# Design review: a helical minibinder for a molybdenum cofactor carrier

The starting design is a 65-residue minibinder that lays two helices against a molybdenum cofactor carrier from Bacteroidota.

Target sequence: MIKSLKIISGGQTGVDRAAMDFALENNIPCSGWCPKGRRAEDGIIPLSYPLRETKESRYRERTIKNVEESQGLLVFVDGKPDKGTVLAIDQAEKRNIPTYIIYLTMNVEDQETGILSLLENSDISVINIVGPRESNNPGIYNKTKAFLEELFPRLNVATSSK

Starting design: GEAELQRRLARLRAQIERLARLQDEAIRRRYPGDPEGYREMKALHSRANQRNYDRGERKIRREAA

Modelled complex:
């Protein structure tokens, strides 16, 4: 059983935003880095999202910092990962951080069994969630949120307000 | 003991192998007619699965010690 799980995300539209909204709605600890100015493709990221700003307005730095602060990387794809997602995967590889690639077009049950077991077997409690922004894959926000809503009850994770 | 350690390692290996088969199926459905895309994704999964196995194996051996 995973005692507790914290979610790290960059706050961008699509997968990032879905992960943060899911975490906040379910009282799962979350944090992360966003670019200087709280930049995202839909404008300034609201202050209600618990994100710290990097020194640069470019997305690369916040992506690297989010991976660096995580113990595992959870990648959502609906095709080939985009350049930002590939960057996250490469950074996790360099740091020997476990990486789980999830296809949103497949059932949660079919993909999650091994991921759940590996999370328990690897003592992972801080995961970085990455994937495409909404404009690059319309509908990805809703698909990601639905996947996380189905996945987390199966994780049997203790929720924490602290 | 040694018998329990080997059972846990076998379960971990079986979990990774099952995940790899599901991943390969997903890649094949997603990249029909794109052999380079298939190779790239398969390589990513293979490397990630190896890292995940190594971490799980270390935990299992640590707990058995």
């Amino acid at each position: 059983m995973i005692k507790s799980l914290k979610i790290i995300s960059g706050g961008q539209t699509g997968v990032d935003r879905a992960a943060m909204d899911f975490a906040l709605e379910n009282n799962i600890p979350c944090s992360g880095w966003c670019p200087k100015g709280r930049r995202a493709e839909d404008g300034i990221i609201p202050l209600s999202y618990p994100l710290r700003e990097t020194k640069e307005s470019r997305y690369r730095e916040r992506t690297i910092k989010n991976v660096e602060e995580s113990q595992g990387l959870l990648v959502f794809v609906d095709g080939k990962p985009d350049k930002g997602t590939v960057l996250a995967i490469d950074q996790a590889e360099k740091r020997n951080i476990p990486t789980y690639i999830i296809y949103l077009t497949m059932n949660v049950e079919d993909q999650e069994t091994g991921i759940l077991s590996l999370l328990e077997n690897s003592d992972i409690s801080v995961i970085n969630i990455v994937g495409p922004r909404e404009s690059n894959n319309p509908g990805i926000y809703n698909k990601t949120k639905a996947f996380l809503e189905e996945l987390f009850p199966r994780l049997n994770v203790a929720t924490s307000s602290k | 003991g040694e018998a329990e350690l080997q059972r846990r390692l076998a379960r971990l290996r079986a979990q990774i192998e099952r995940l790899a088969r599901l991943q390969d199926e997903a890649i094949r459905r997603r990249y029909p007619g794109d052999p380079e895309g298939y190779r790239e994704m398969k390589a990513l999964h293979s490397r990630a699965n190896q890292r995940n196995y190594d971490r799980g194996e270390r935990k299992i051996r640590r707990e058995a010690a």

The binder's first helix runs past target Ser117, Asp110, Met106 and Tyr103, and its connecting loop meets target Lys80. The second helix returns across the target strand bearing Thr99 and Ile101, forming salt bridges with target Glu93 and Asp123. All structures and binding effects here are computed rather than measured, and may be mistaken. Each variant is made from the running best and compared with it.

## The arginines beside target Glu93

R51Y replaces a binder arginine that lies against target Glu93 and Asn96 and hydrogen-bonds to Thr99 and the Ile97 backbone. Predicted affinity falls. The variant cannot be placed on the target with confidence; a rigid, neutral ring probably cannot reproduce the arginine's spread of hydrogen bonds.

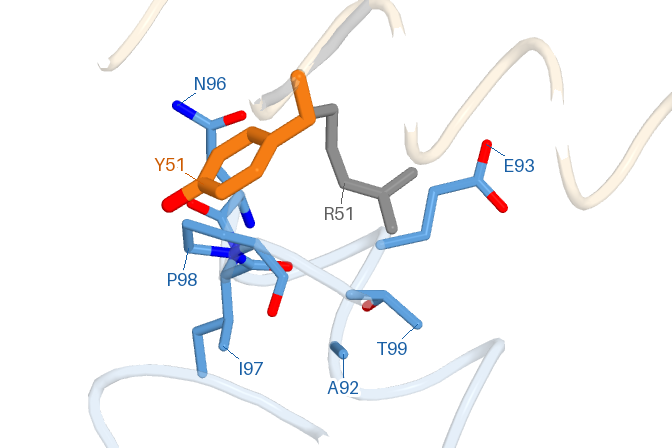
R51Y laid onto the earlier design's pose near target Glu93, Asn96 and Thr99, with the old side chain gray, the new one orange and target residues blue. In every panel, a dashed line is a polar contact in that particular model; a bond that most other predictions lack is treated as absent in the text.

One turn away, R47Y changes the binder arginine that forms a salt bridge with target Glu93. Predicted binding is about the same, and the replacement is not kept. The tyrosine rests against Glu93 and hydrogen-bonds to it, suggesting that a neutral donor can stand in for the charge.

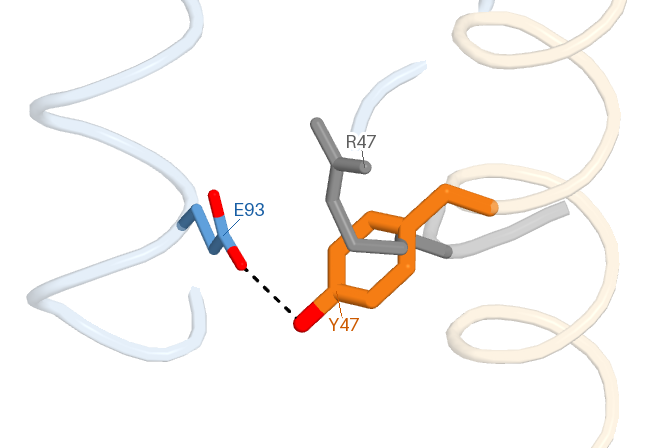
R47Y beside target Glu93.

R47I exchanges that same partner of target Glu93 for a branched hydrocarbon. This variant is expected to be a weaker binder, and its placement is uncertain. Arginine and tyrosine can both reach the carboxylate and donate a hydrogen bond, which may be what the shorter isoleucine lacks.

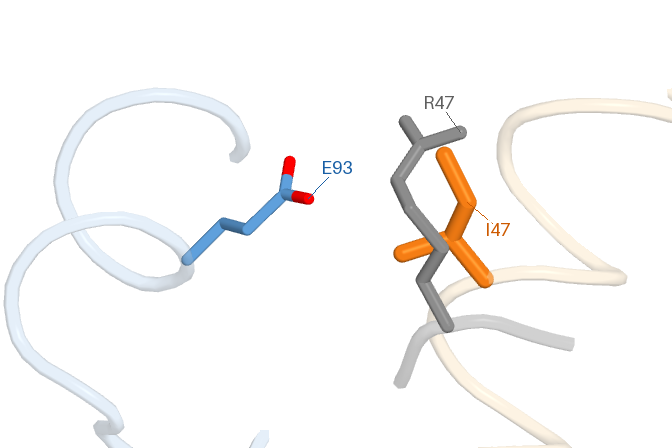
R47I with target Glu93.

## The first helix, from target Ser117 to Tyr103

In Q15L, the binder glutamine that hydrogen-bonds to target Ser117 becomes leucine. Predicted affinity holds roughly level, so the glutamine stays. The leucine touches target Thr113 and Ser117, while binder Leu22 loses contact with target Asp110. New packing may simply offset what is given up.

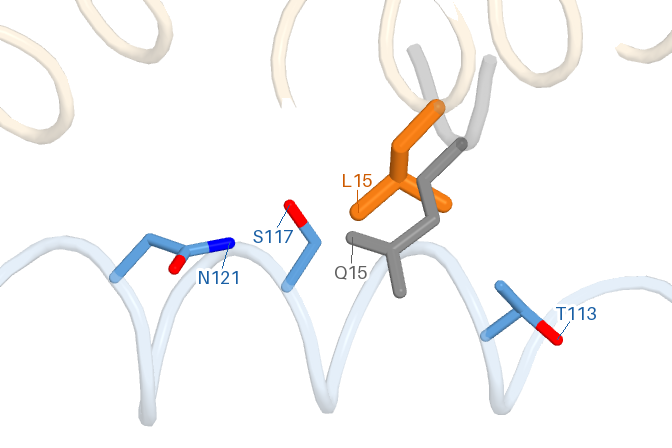
Q15L near target Thr113, Ser117 and Asn121.

I27L moves the branch point of a binder side chain that only grazes target Tyr103. The predicted effect is neutral, leaving the running best unchanged. Leucine does settle against the ring, but that closer contact seems to add little.

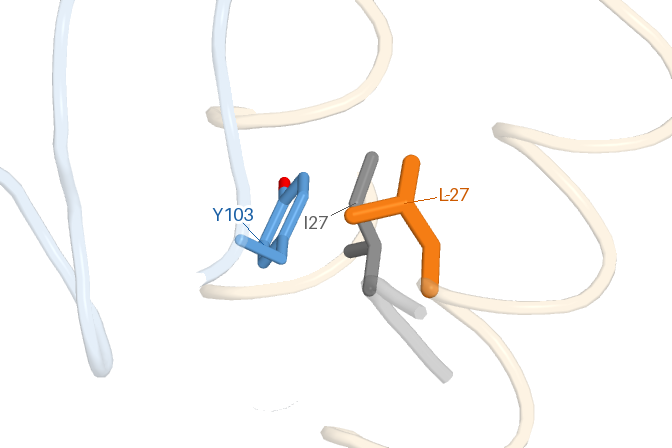
I27L next to target Tyr103.

A26G removes the binder methyl group that sits against target Tyr103 and Met106. Predicted binding is weaker, with no dependable model of the complex. Glycine offers less nonpolar surface and tends to loosen helices, and either could account for the loss.

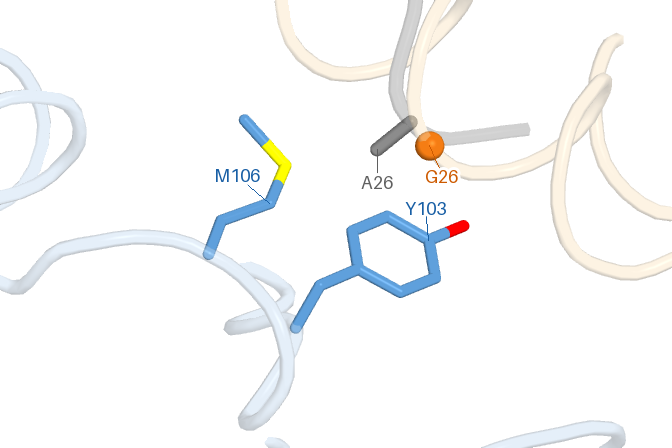
A26G with target Tyr103 and Met106.

## Around the target's Thr99 strand and neighboring helices

Binder Ala48 rests on target Thr99, and A48D gives it a carboxylate. The predicted effect is negative. No reliable pose emerges, but a likely cost is pressing a charged group against the strand, where it would shed water without a compensating partner.

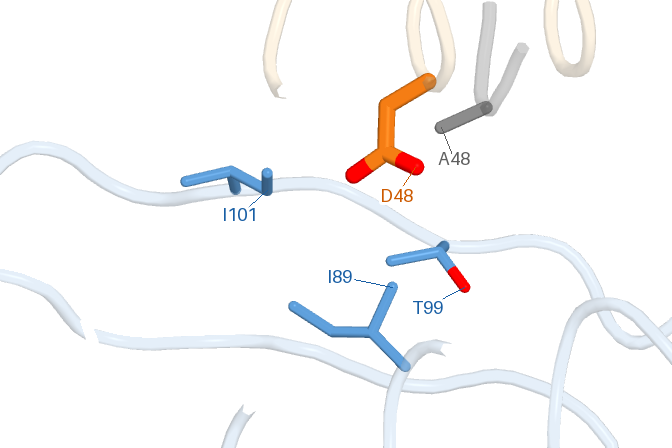
A48D among target Ile89, Thr99 and Ile101.

N52R puts a long, positive side chain in place of the binder asparagine that hydrogen-bonds to the backbone of target Thr99. Predicted affinity drops, and the binder's position becomes uncertain. Arginine can also donate hydrogen bonds, but it may overshoot a gap suited to a short, neutral amide.

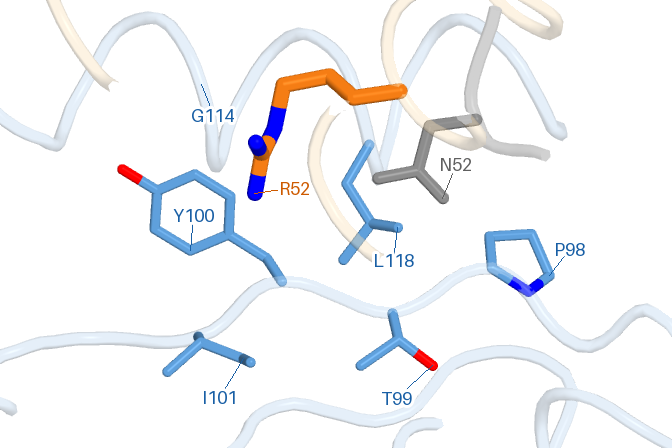
N52R near target Thr99, Tyr100 and Leu118.

I16V trims one carbon from a first-helix binder residue that has no steady contact with the target. Predicted affinity rises, and this variant becomes the running best. Valine makes no steady contact either. Elsewhere, binder Ile27 now meets target Tyr103, binder Arg55 leaves target Ser122 and hydrogen-bonds to Asn96, and binder Arg62 loses its salt bridge with target Asp123. The helices may settle differently, though the contacts give no direct explanation.

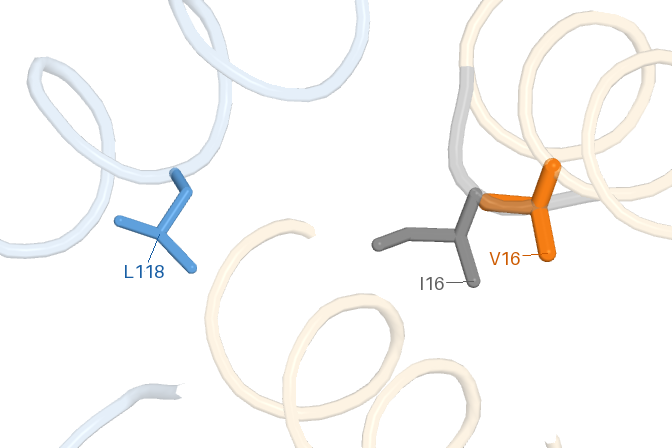
I16V with target Leu118.

In the new running best, binder Arg51 touches target Glu93 and hydrogen-bonds to the Ile97 backbone; R51E reverses its charge. Predicted binding is far weaker, and the complex cannot be modelled reliably. Glutamate cannot donate that hydrogen bond and would probably repel Glu93.

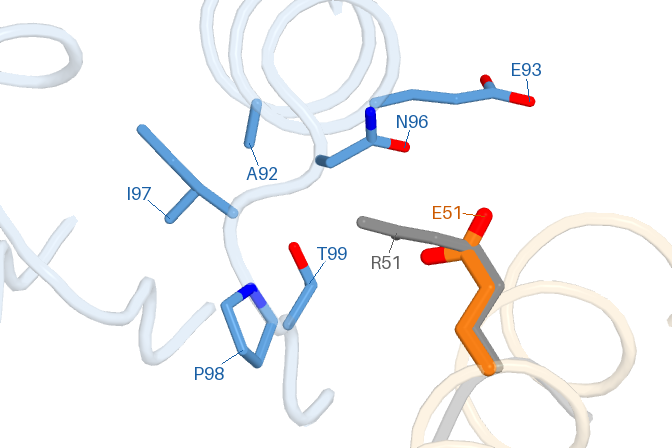
R51E near target Glu93, Asn96 and Ile97.

N52E makes an acid of the binder amide that bonds to the target's Thr99 backbone. The predicted effect is strongly negative, with no trustworthy pose to inspect. Since arginine also loses ground here, the site seems to favor asparagine's size and neutral hydrogen bonding over a longer side chain of either charge.

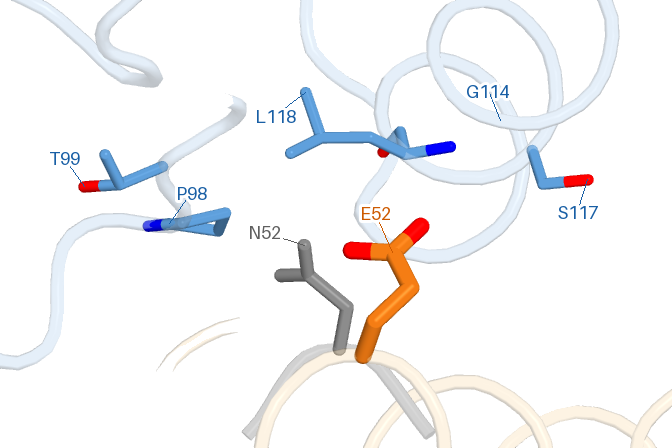
N52E laid onto the earlier design's pose, near target Pro98, Thr99 and Leu118.

With L22R, the binder leucine lying against target Asp110 becomes arginine. Predicted affinity falls sharply. Although a salt bridge looks possible on paper, no convincing bound arrangement appears. Leucine may supply nonpolar packing, at the interface or between the binder's helices, that a charged group disrupts.

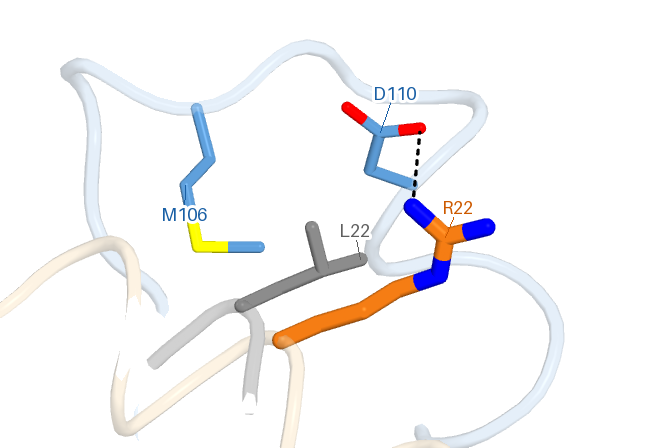
L22R beside target Met106 and Asp110.

R55N shortens a binder residue that leans on target Pro98 and hydrogen-bonds to both the side chain and backbone of target Asn96. The variant is expected to bind more weakly. Asparagine keeps all these contacts, so they do not explain the result. Binder Glu63 comes near the like-charged target Asp123, but that also happens in Q15L without a net penalty.

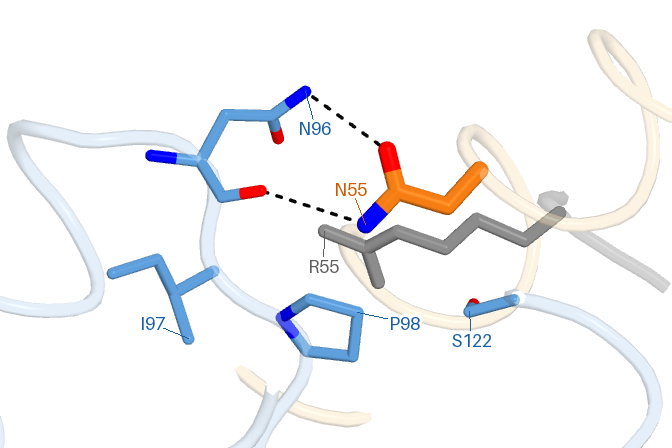
R55N with target Asn96, Pro98 and Ser122.

R51Y returns, now alongside binder Val16, again removing the arginine that meets target Glu93 and the Ile97 backbone. A much weaker binder is expected, and its pose is unresolved. Losses in both backgrounds, together with R51E, suggest a need for arginine's flexible reach and positively charged donor group.

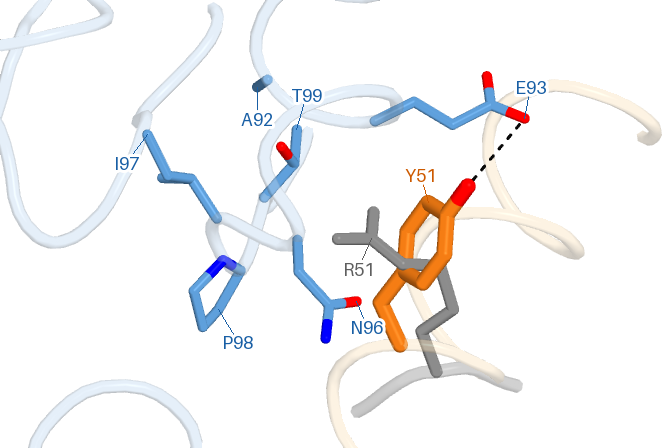
R51Y near target Glu93, Ile97 and Thr99.

## The patch around target Val77, Ile101 and Tyr103

Binder Met41 spans target Val77, Pro81 and Tyr103, and M41V substitutes a shorter, branched side chain. Predicted binding weakens, so methionine is retained. Valine reaches only Tyr103, which suggests that length and flexibility matter here as well as nonpolar character.

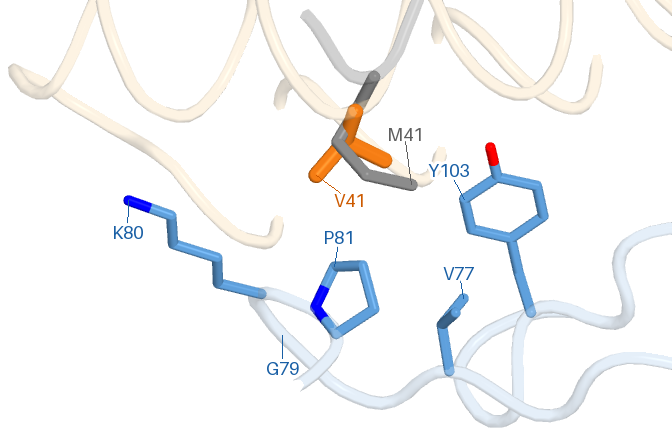
M41V among target Val77, Pro81 and Tyr103.

H45F exchanges the binder histidine that hydrogen-bonds to target Tyr103 for phenylalanine. Predicted affinity rises greatly, and the replacement joins binder Val16 in the running best. The new ring lies against target Ile101 and Tyr103, while binder Met41 shifts from target Pro81 toward Gly79 and Lys80. A nonpolar ring probably suits this hydrophobic patch well enough to outweigh the lost polar contacts, which include a salt bridge from binder Arg30 to target Asp78.

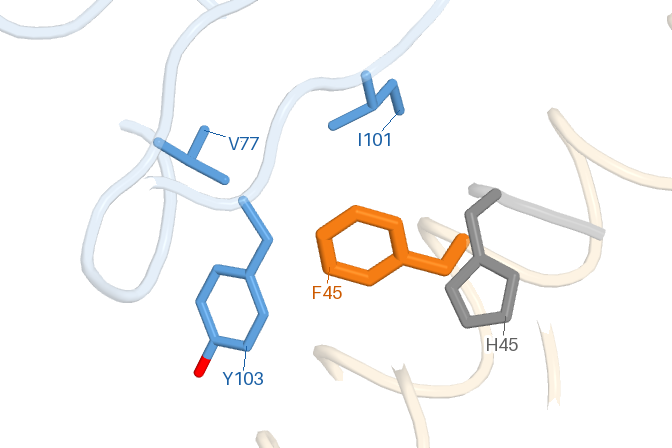
H45F with target Val77, Ile101 and Tyr103.

## The first helix at the margin of the interface

V16A further shrinks binder residue 16, which still has no steady target contact. Predicted binding is stronger, and alanine is carried forward. It gains no steady contact, so the cause is unclear. Alanine favors helices more than isoleucine or valine does, but decreasing bulk better fits both steps at this position, perhaps by letting the helices seat more comfortably.

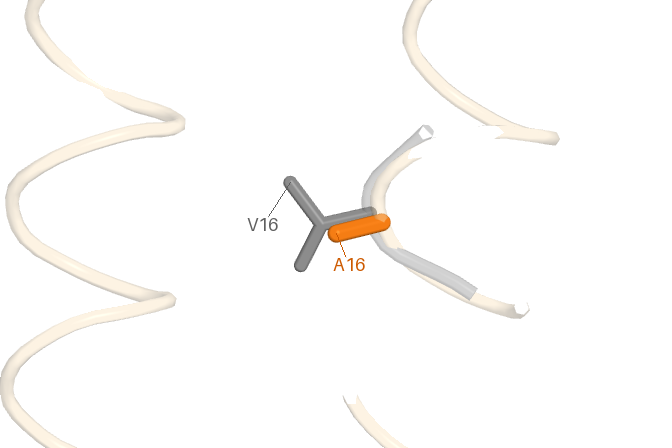
V16A, with no target residue close enough to be drawn.

## The interface as a whole

The overall best design: GEAELQRRLARLRAQAERLARLQDEAIRRRYPGDPEGYREMKALFSRANQRNYDRGERKIRREAA

It differs from the start by I16A, reached through valine, and H45F. Its predicted binding is far stronger than that of the starting design, and its interface is modelled with confidence.

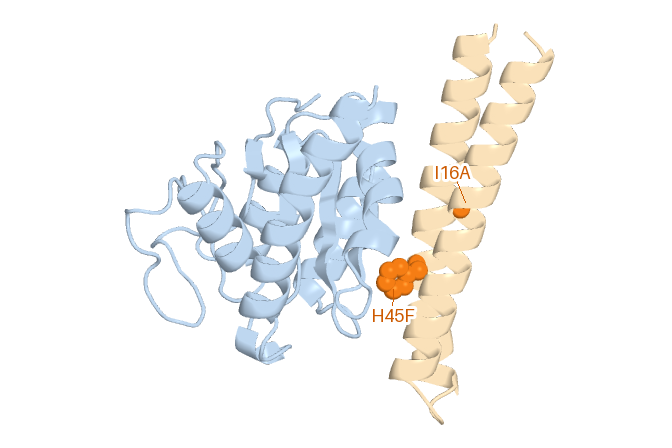
The whole final complex, with the target pale blue, the binder pale orange and the side chains changed by I16A and H45F as orange spheres.

The predictions favor a binder that covers target Ile101, Tyr103 and Met106 with nonpolar side chains. On the binder, that means phenylalanine at 45, a long, flexible methionine at 41, and alanines at 26 and 48, with either isoleucine or leucine at 27. A small residue is preferred at 16, despite its lack of steady contact.

Around this patch, the models favor particular polar partners: binder Arg51 for target Glu93, binder Asn52 for the target's Thr99 backbone, and binder Arg55 for target Asn96 and Pro98. Binder position 47 accepts either arginine or tyrosine as a long hydrogen-bond donor, and 15 tolerates glutamine or leucine.

The binder changes predicted to weaken binding most are tyrosine or glutamate at 51, glutamate at 52, and arginine in place of Leu22. The predictions also argue against glycine at 26, valine at 41, isoleucine at 47, aspartate at 48, arginine at 52 and asparagine at 55.